The target was a bacterial winged helix-turn-helix transcriptional regulator.

Target sequence: MKTRENNTPALTREALESAAHCLRTLAHPIRLQIVALLLSDELTVGDLASACQVTPAAASTHLGLMKDRGILRAERRGREVYYLVDETAVSGIIDCLRNRFGQK

Starting minibinder sequence: SSKKFEKAAKEAVDSVERILEKIRKDAKKKGLGLKAPVSPELAAEFLKTFMKALDKIGKAMAEMQ

Predicted complex (target, then binder):
Amino acid sequence: MKTRENNTPALTREALESAAHCLRTLAHPIRLQIVALLLSDELTVGDLASACQVTPAAASTHLGLMKDRGILRAERRGREVYYLVDETAVSGIIDCLRNRFGQK
Amino acid sequence: SSKKFEKAAKEAVDSVERILEKIRKDAKKKGLGLKAPVSPELAAEFLKTFMKALDKIGKAMAEMQ
């Protein structure tokens, strides 16, 4: 027996404030390009810098900001650090971005 | 040009900020904290505006390519 009880969490102001904060962060061409790339792959700072045609330092700054705001997370794999979209923190936003940019 | 992206991005962010401010005022009037649920009507308005904002930004970025 599976009951779809009333467990859908109500949207809090905290959640909507967080979503708006993420939108402000993504309203930048380099950061949006970074997220679009990361929807398909898990990439290092160097990979992202090369793909976006920015310095590794500039890429690192954008990545750090997006990580601090819960859009991305970092994973150490050996001597490299890979960035990924953090779906657990921004699932609704990620679904919207995936619909817009992840269609392949 | 990047000017078109900046304008679209600003308009998109501004539209979400307007509904968010409406939500803040409603919460203040009701004495509700940050973790209290937003009314279903206001939450629906936010989500609709937010999805439109993402679409607008995405279209503007595609036009820059």
């Amino acid at each position: 027996m599976k009951t779809r009880e009333n467990n859908t969490p109500a949207l809090t102001r905290e959640a909507l404030e967080s979503a708006a904060h993420c939108l402000r962060t993504l309203a930048h061409p380099i950061r949006l390009q970074i997220v679009a790339l990361l929807l398909s792959d898990e990439l290092t700072v160097g990979d992202l810098a090369s793909a976006c045609q920015v310095t590794p330092a500039a890429a690192s700054t954008h990545l750090g900001l997006m990580k601090d705001r819960g859009i991305l997370r970092a994973e150490r794999r050996g001597r490299e650090v890979y960035y990924l979209v953090d779906e657990t923190a921004v699932s609704g936003i990620i679904d919207c971005l995936r619909n817009r940019f992840g269609q392949k | 040009s990047s000017k078109k992206f900046e304008k679209a991005a600003k308009e998109a962010v501004d539209s979400v900020e307007r509904i968010l401010e409406k939500i803040r005022k409603d919460a203040k009037k009701k004495g509700l904290g940050l973790k209290a649920p937003v009314s279903p009507e206001l939450a629906a308005e936010f989500l609709k505006t937010f999805m439109k904002a993402l679409d607008k930004i995405g279209k503007a970025m595609a036009e820059m390519q």

All structures and changes in binding described here were predicted, not measured.

Consider the binder edits Gly33 to Asp and Ala62 to Glu. Relative to the starting design, predicted affinity was raised. In helix 2, Ala62 had no lasting partner, whereas Glu62 reached target Phe101. Loop position 33 only grazed target Arg13 before and after, although binder Ala27 now rested against that arginine. Either edit may have helped, and both entered the template, the best design so far and the base for further edits.

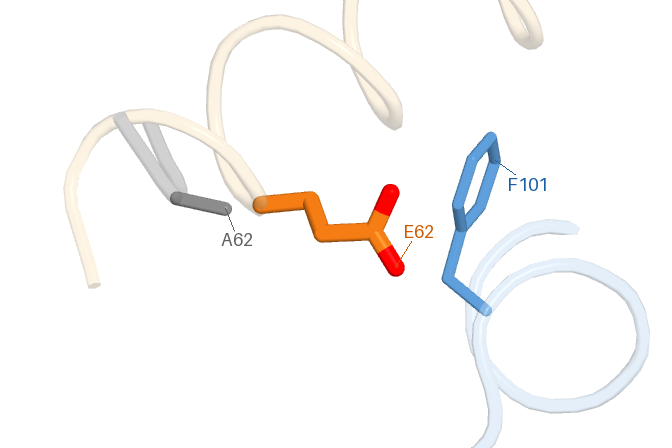
Ala62 to Glu beside target Phe101, with the old side chain gray, the new one orange and the target blue. Throughout, dashed lines are the polar contacts of just the one model drawn; a bond that most other predictions lack is treated as absent in the text.

Relative to the template, Phe50 to Leu with Met51 to Lys made the modelled interaction stronger. In helix 2, Leu50 kept target Leu23 and Ile93 and exchanged Ala19 for Cys96, while Lys51 kept target Cys96 but left Arg100. Neighboring contacts shifted too, so a smaller side chain may have let the helix settle on this hydrophobic patch. The pair was carried forward.

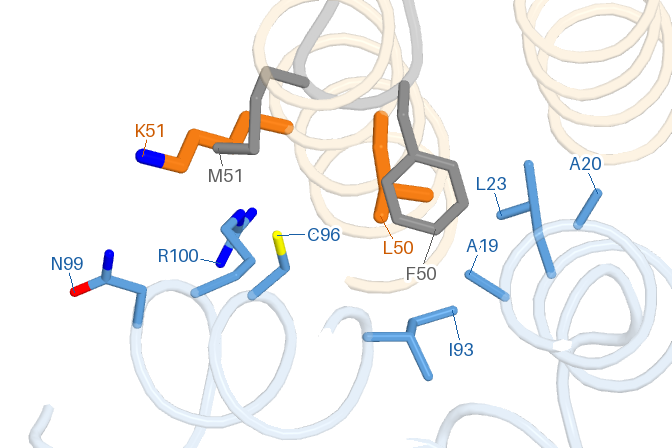
Phe50 to Leu and Met51 to Lys, with target Ala19, Leu23, Ile93, Cys96 and Arg100.

Of the template and the variant with Leu32 to Thr, Lys35 to Tyr and Gly58 to Glu, the better predicted binder was the template, by far. Loop position 32 stayed peripheral, while Tyr35 lay against target Glu14 without the lysine's salt bridge. Glu58 paired with target Arg100, but binder Glu62 lost the bridge it had by then formed there, suggesting competition for one partner.

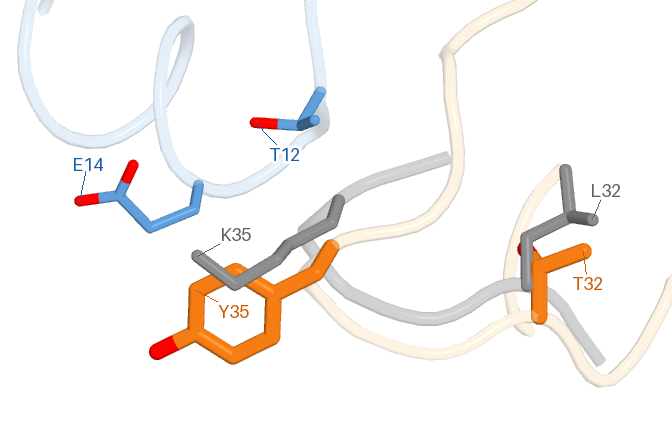
Lys35 to Tyr and Leu32 to Thr, with target Thr12 and Glu14.

For Glu17 to Asp with Leu34 to Asp, the computed verdict was a loss. In helix 1, Asp17 preserved the salt bridge to target Arg24. In the loop, Asp34 retained the backbone hydrogen bonds to target Arg13 and Glu14, but put a negative charge beside that glutamate. This repulsion was the likelier cause.

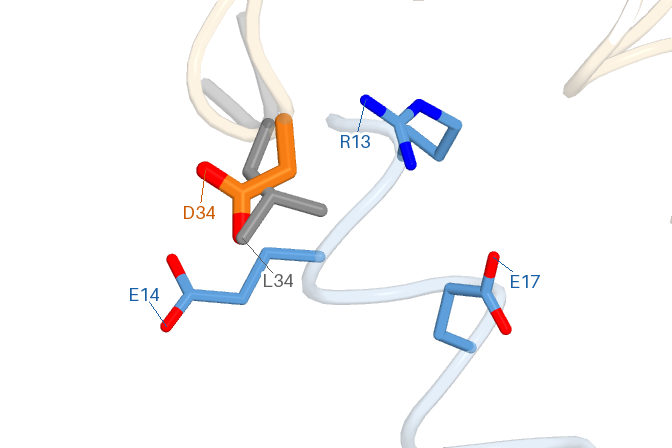
Leu34 to Asp, with target Arg13, Glu14 and Glu17.

Consider Asp55 to Trp and Ile57 to His, both in helix 2. Predicted affinity fell far below the template's. Trp55 still lay against target Arg100 but could not form the aspartate's salt bridge. Ile57 had touched target Leu32, and histidine added Leu23 and Ala27, though its polar ring was probably a poor match for these nonpolar neighbors.

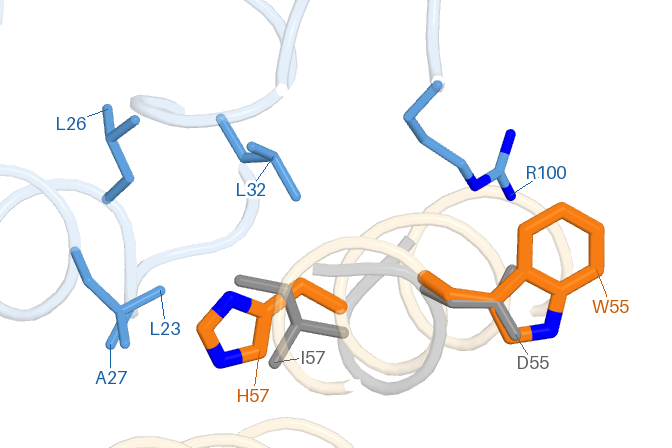
Ile57 to His and Asp55 to Trp, with target Leu23, Ala27, Leu32 and Arg100.

Relative to the template, Val38 to Glu with Glu62 to Trp made the predicted interaction weaker. Loop residue 38 kept its backbone hydrogen bond to target Leu11 and its contact with Leu16, but lost Thr12 and Arg13. Trp62 gave up salt bridges to target Arg100 and Lys104 and found no replacement. Either change could have been costly.

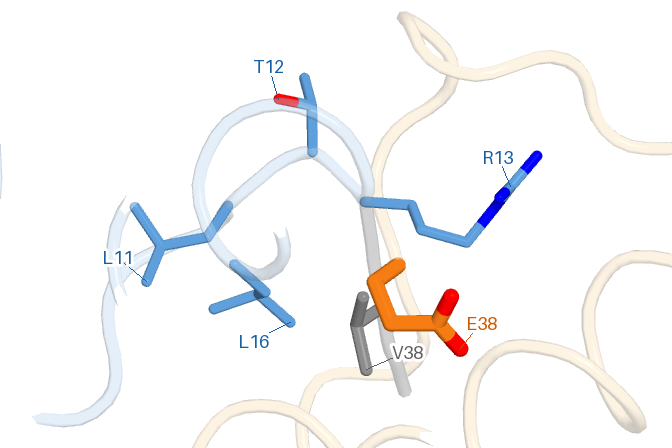
Val38 to Glu, with target Leu11, Thr12, Arg13 and Leu16.

Between the template and the variant with Leu20 to Arg, Val38 to Glu and Asp55 to Trp, the template was expected to bind far better. In helix 1, Arg20 gained a salt bridge to target Glu17, but left Leu16 and approached the target's positively charged Arg24. Glu38 again shed loop contacts, and Trp55 again lost the bridge to target Arg100. The new charge pair apparently could not compensate.

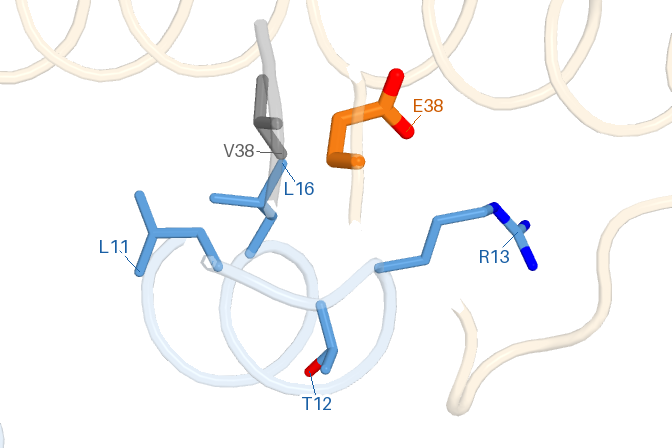
Val38 to Glu in this variant, beside target Leu11, Thr12, Arg13 and Leu16.

For Phe5 to Asp with Leu47 to Ser, the verdict was a large predicted loss. Phe5, early in helix 1, had covered target Ala27, His28, Pro29 and Leu32, and aspartate held none of them. In helix 2, Ser47 only brushed target Leu11, where leucine had fitted closely. Both edits removed hydrophobic contact, a plausible reason for the drop.

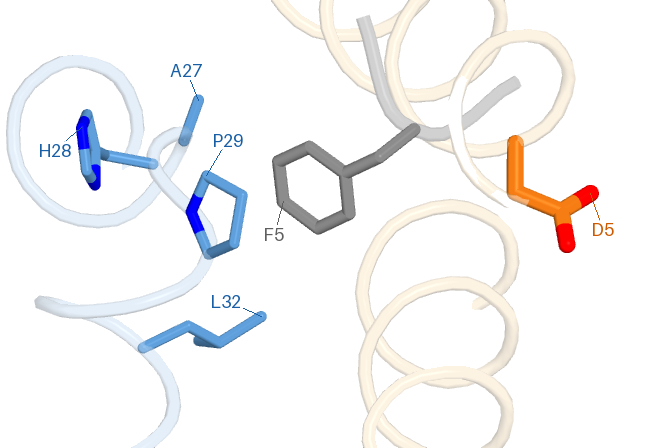
Phe5 to Asp, with target Ala27, His28, Pro29 and Leu32.

Consider Phe5 to Met and Leu34 to Arg. Against the template, modelled affinity was sharply lowered. Met5 retained target Pro29 and Leu32 but lost Ala27 and His28. Arg34 kept the backbone hydrogen bonds while placing a positive charge near target Arg13, and binder Lys35 lost its bridge to target Glu14. With Arg13 and Glu14 adjacent on the target, either charge at position 34 met a like charge.

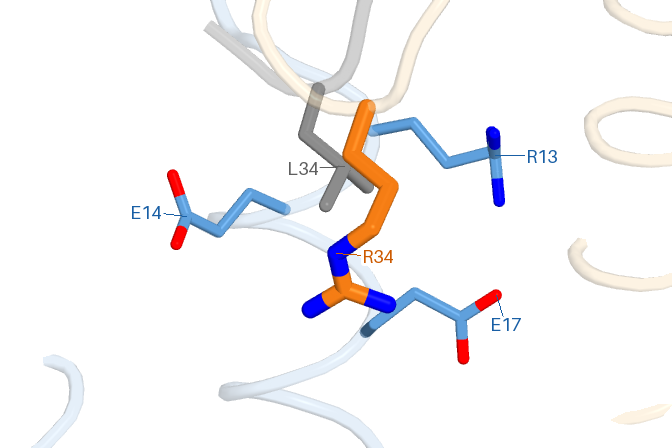
Leu34 to Arg, with target Arg13, Glu14 and Glu17.

Relative to the template, Ala36 to Ser with Ile57 to Ser made the computed interaction much weaker. Loop position 36 only skimmed target residues 11 to 13 in either form. Ser57 lost the isoleucine's hold on target Leu32, and binder Leu54 parted from target Leu23, which pointed to poorer packing along helix 2.

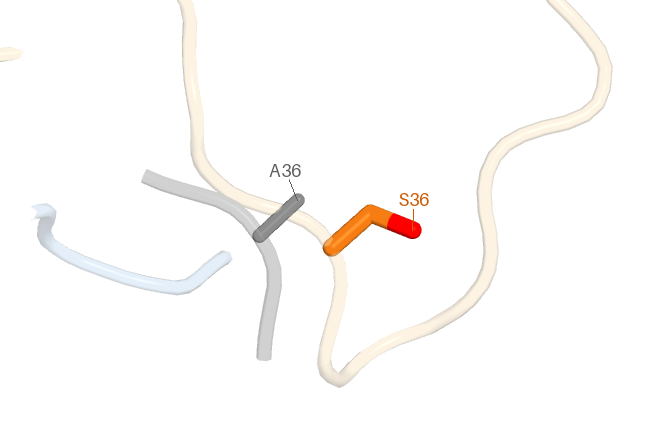
Ala36 to Ser, with no target residue near enough to be drawn.

Of the template and the variant with Ala12 to Trp and Val38 to Tyr, the template was much the better predicted binder. Ala12 in helix 1 had just reached target Leu23, and Val38 had nestled against target Thr12, Arg13 and Leu16. The larger rings may not have fitted, but the variant could not be placed reliably on the target, so no contacts could confirm this.

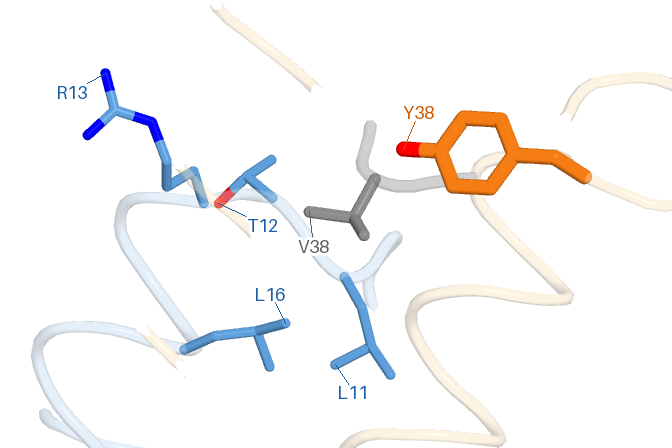
Val38 to Tyr, laid onto the template's pose, with target Leu11, Thr12, Arg13 and Leu16.

For Glu62 to Ser with Met64 to Asp, the computed verdict was a heavy loss. Ser62 lacked the salt bridges to target Arg100 and Lys104, and Asp64 lacked the methionine's contact with target Pro29. Together, the edits seemed to loosen the end of helix 2.

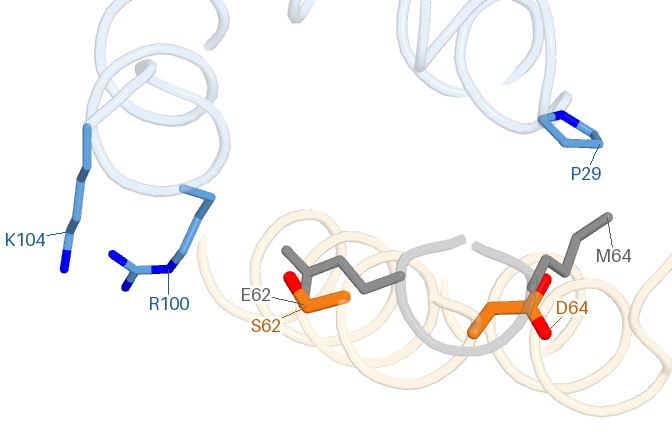
Glu62 to Ser and Met64 to Asp, with target Pro29, Arg100 and Lys104.

Consider Arg24 to Lys, Leu47 to Gln and Leu50 to Phe. Relative to the template, predicted affinity was lowered. In helix 1, Lys24 kept the charge but not the salt bridge to target Glu17. Gln47 still met target Leu11. Phe50 regained target Ala19, while binder Ile57 lost target Leu32. The missing bridge and the restored ring were both plausible causes.

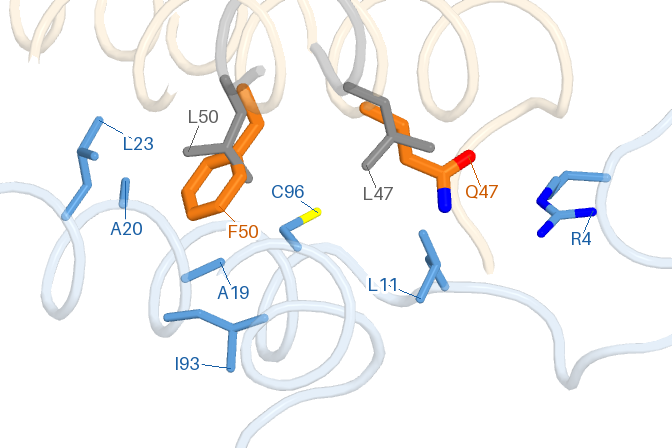
Leu50 to Phe and Leu47 to Gln, with target Leu11, Ala19, Leu23, Ile93 and Cys96.

Leu32 to Tyr with Glu62 to Asp left the modelled interaction about as strong as the template's. Position 32 lost only a glancing contact with target Arg13. The shorter Asp62 no longer bridged to target Lys104 but still paired with Arg100, suggesting that the arginine was the more important partner. The template was unchanged.

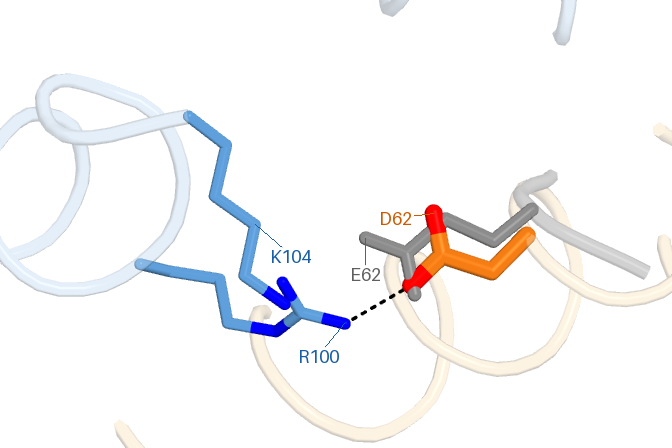
Glu62 to Asp, with target Arg100 and Lys104.

Between the template and the variant with Val38 to Ile, Asp55 to Glu and Glu62 to Arg, the predictions strongly favored the template. Ile38 kept the valine's contacts and added packing with target Leu11, and Glu55 preserved the bridge to target Arg100. Arg62, however, replaced its salt bridges with a like charge beside that arginine, making charge reversal the leading suspect.

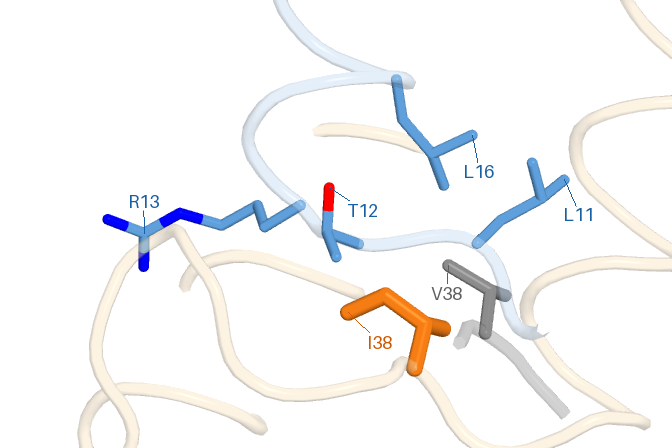
Val38 to Ile, with target Leu11, Thr12, Arg13 and Leu16.

For Glu17 to Asp, Lys22 to Arg and Leu47 to Gln, the verdict was a predicted gain, and all three entered the template. Asp17 kept the bridge to target Arg24, and position 22 in helix 1 had no lasting contact either way. Gln47 stayed against target Leu11 and added a hydrogen bond to the backbone of target Gly92, which leucine's side chain cannot make. That bond may have helped, but no edit was isolated. Asp17 and Gln47 had each appeared in a losing variant, Gln47 without this bond, so accompanying edits evidently mattered.

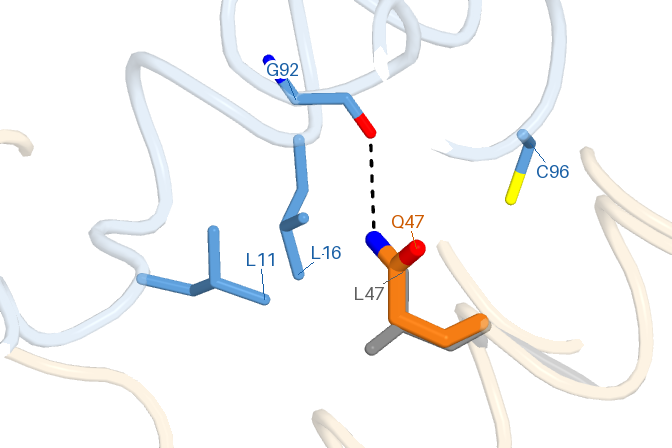
Leu47 to Gln, with target Leu11, Leu16, Gly92 and Cys96.

Consider Ile23 to Leu and Met64 to Glu. Relative to the new template, expected affinity was lowered. In helix 1, Leu23 only grazed target Arg13, where isoleucine had sat closely, and Glu64 largely withdrew from target Pro29. Binder Pro37 also left target Ala10, and binder Gln47 lost its hydrogen bond, so the cost may have been spread across the interface.

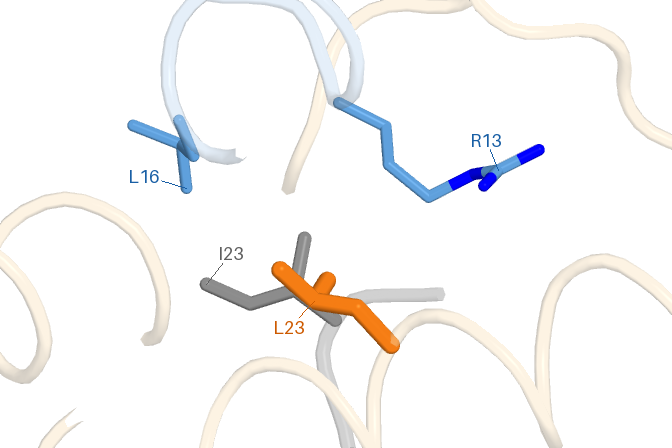
Binder Ile23 to Leu, with target Arg13 and Leu16.

The best design overall carried Glu17 to Asp, Lys22 to Arg, Gly33 to Asp, Leu47 to Gln, Phe50 to Leu, Met51 to Lys and Ala62 to Glu. It was predicted to bind far better than the starting design, with a confidently modelled interface.

Final sequence: SSKKFEKAAKEAVDSVDRILERIRKDAKKKGLDLKAPVSPELAAEFQKTLKKALDKIGKAMEEMQ

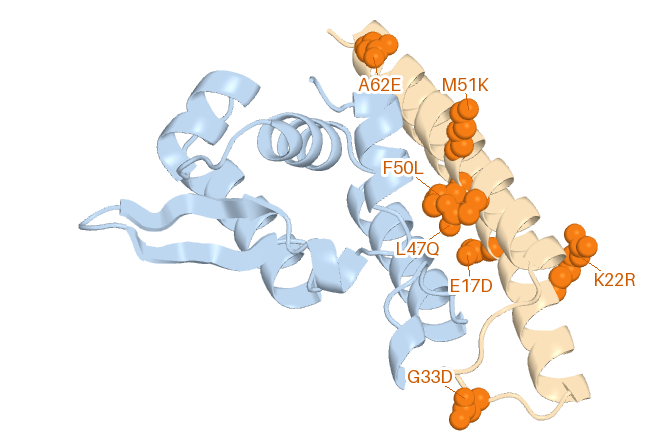
The final complex, with the target pale blue, the binder pale orange and side chains that differ from the start as orange spheres.

Because edits always came in groups, the preferences at single positions were inferences. The predictions favored a hydrophobic face on helix 2, with binder Leu50 and Leu54 against target Leu23, Ile93 and Cys96, and binder Ile57 and Met61 against target Leu32. Aromatic Phe5 and nonpolar Met64 covered target Pro29, and binder Leu20 met target Leu16. In the loop, uncharged Leu34 and compact Val38 suited the backbone pairing with target Leu11, Arg13 and Glu14.

Around this core, the predictions favored complementary polar groups: acids at binder positions 55 and 62 for target Arg100, an acid at 17 for target Arg24, arginine at 24 for target Glu17, lysine at 35 for target Glu14, and possibly glutamine at 47 for the backbone of target Gly92. They disfavored variants with a charge at 34, a polar residue at 57, an acid at 5, 38 or 64, large rings at 12 and 38 together, or no acid at either 55 or 62.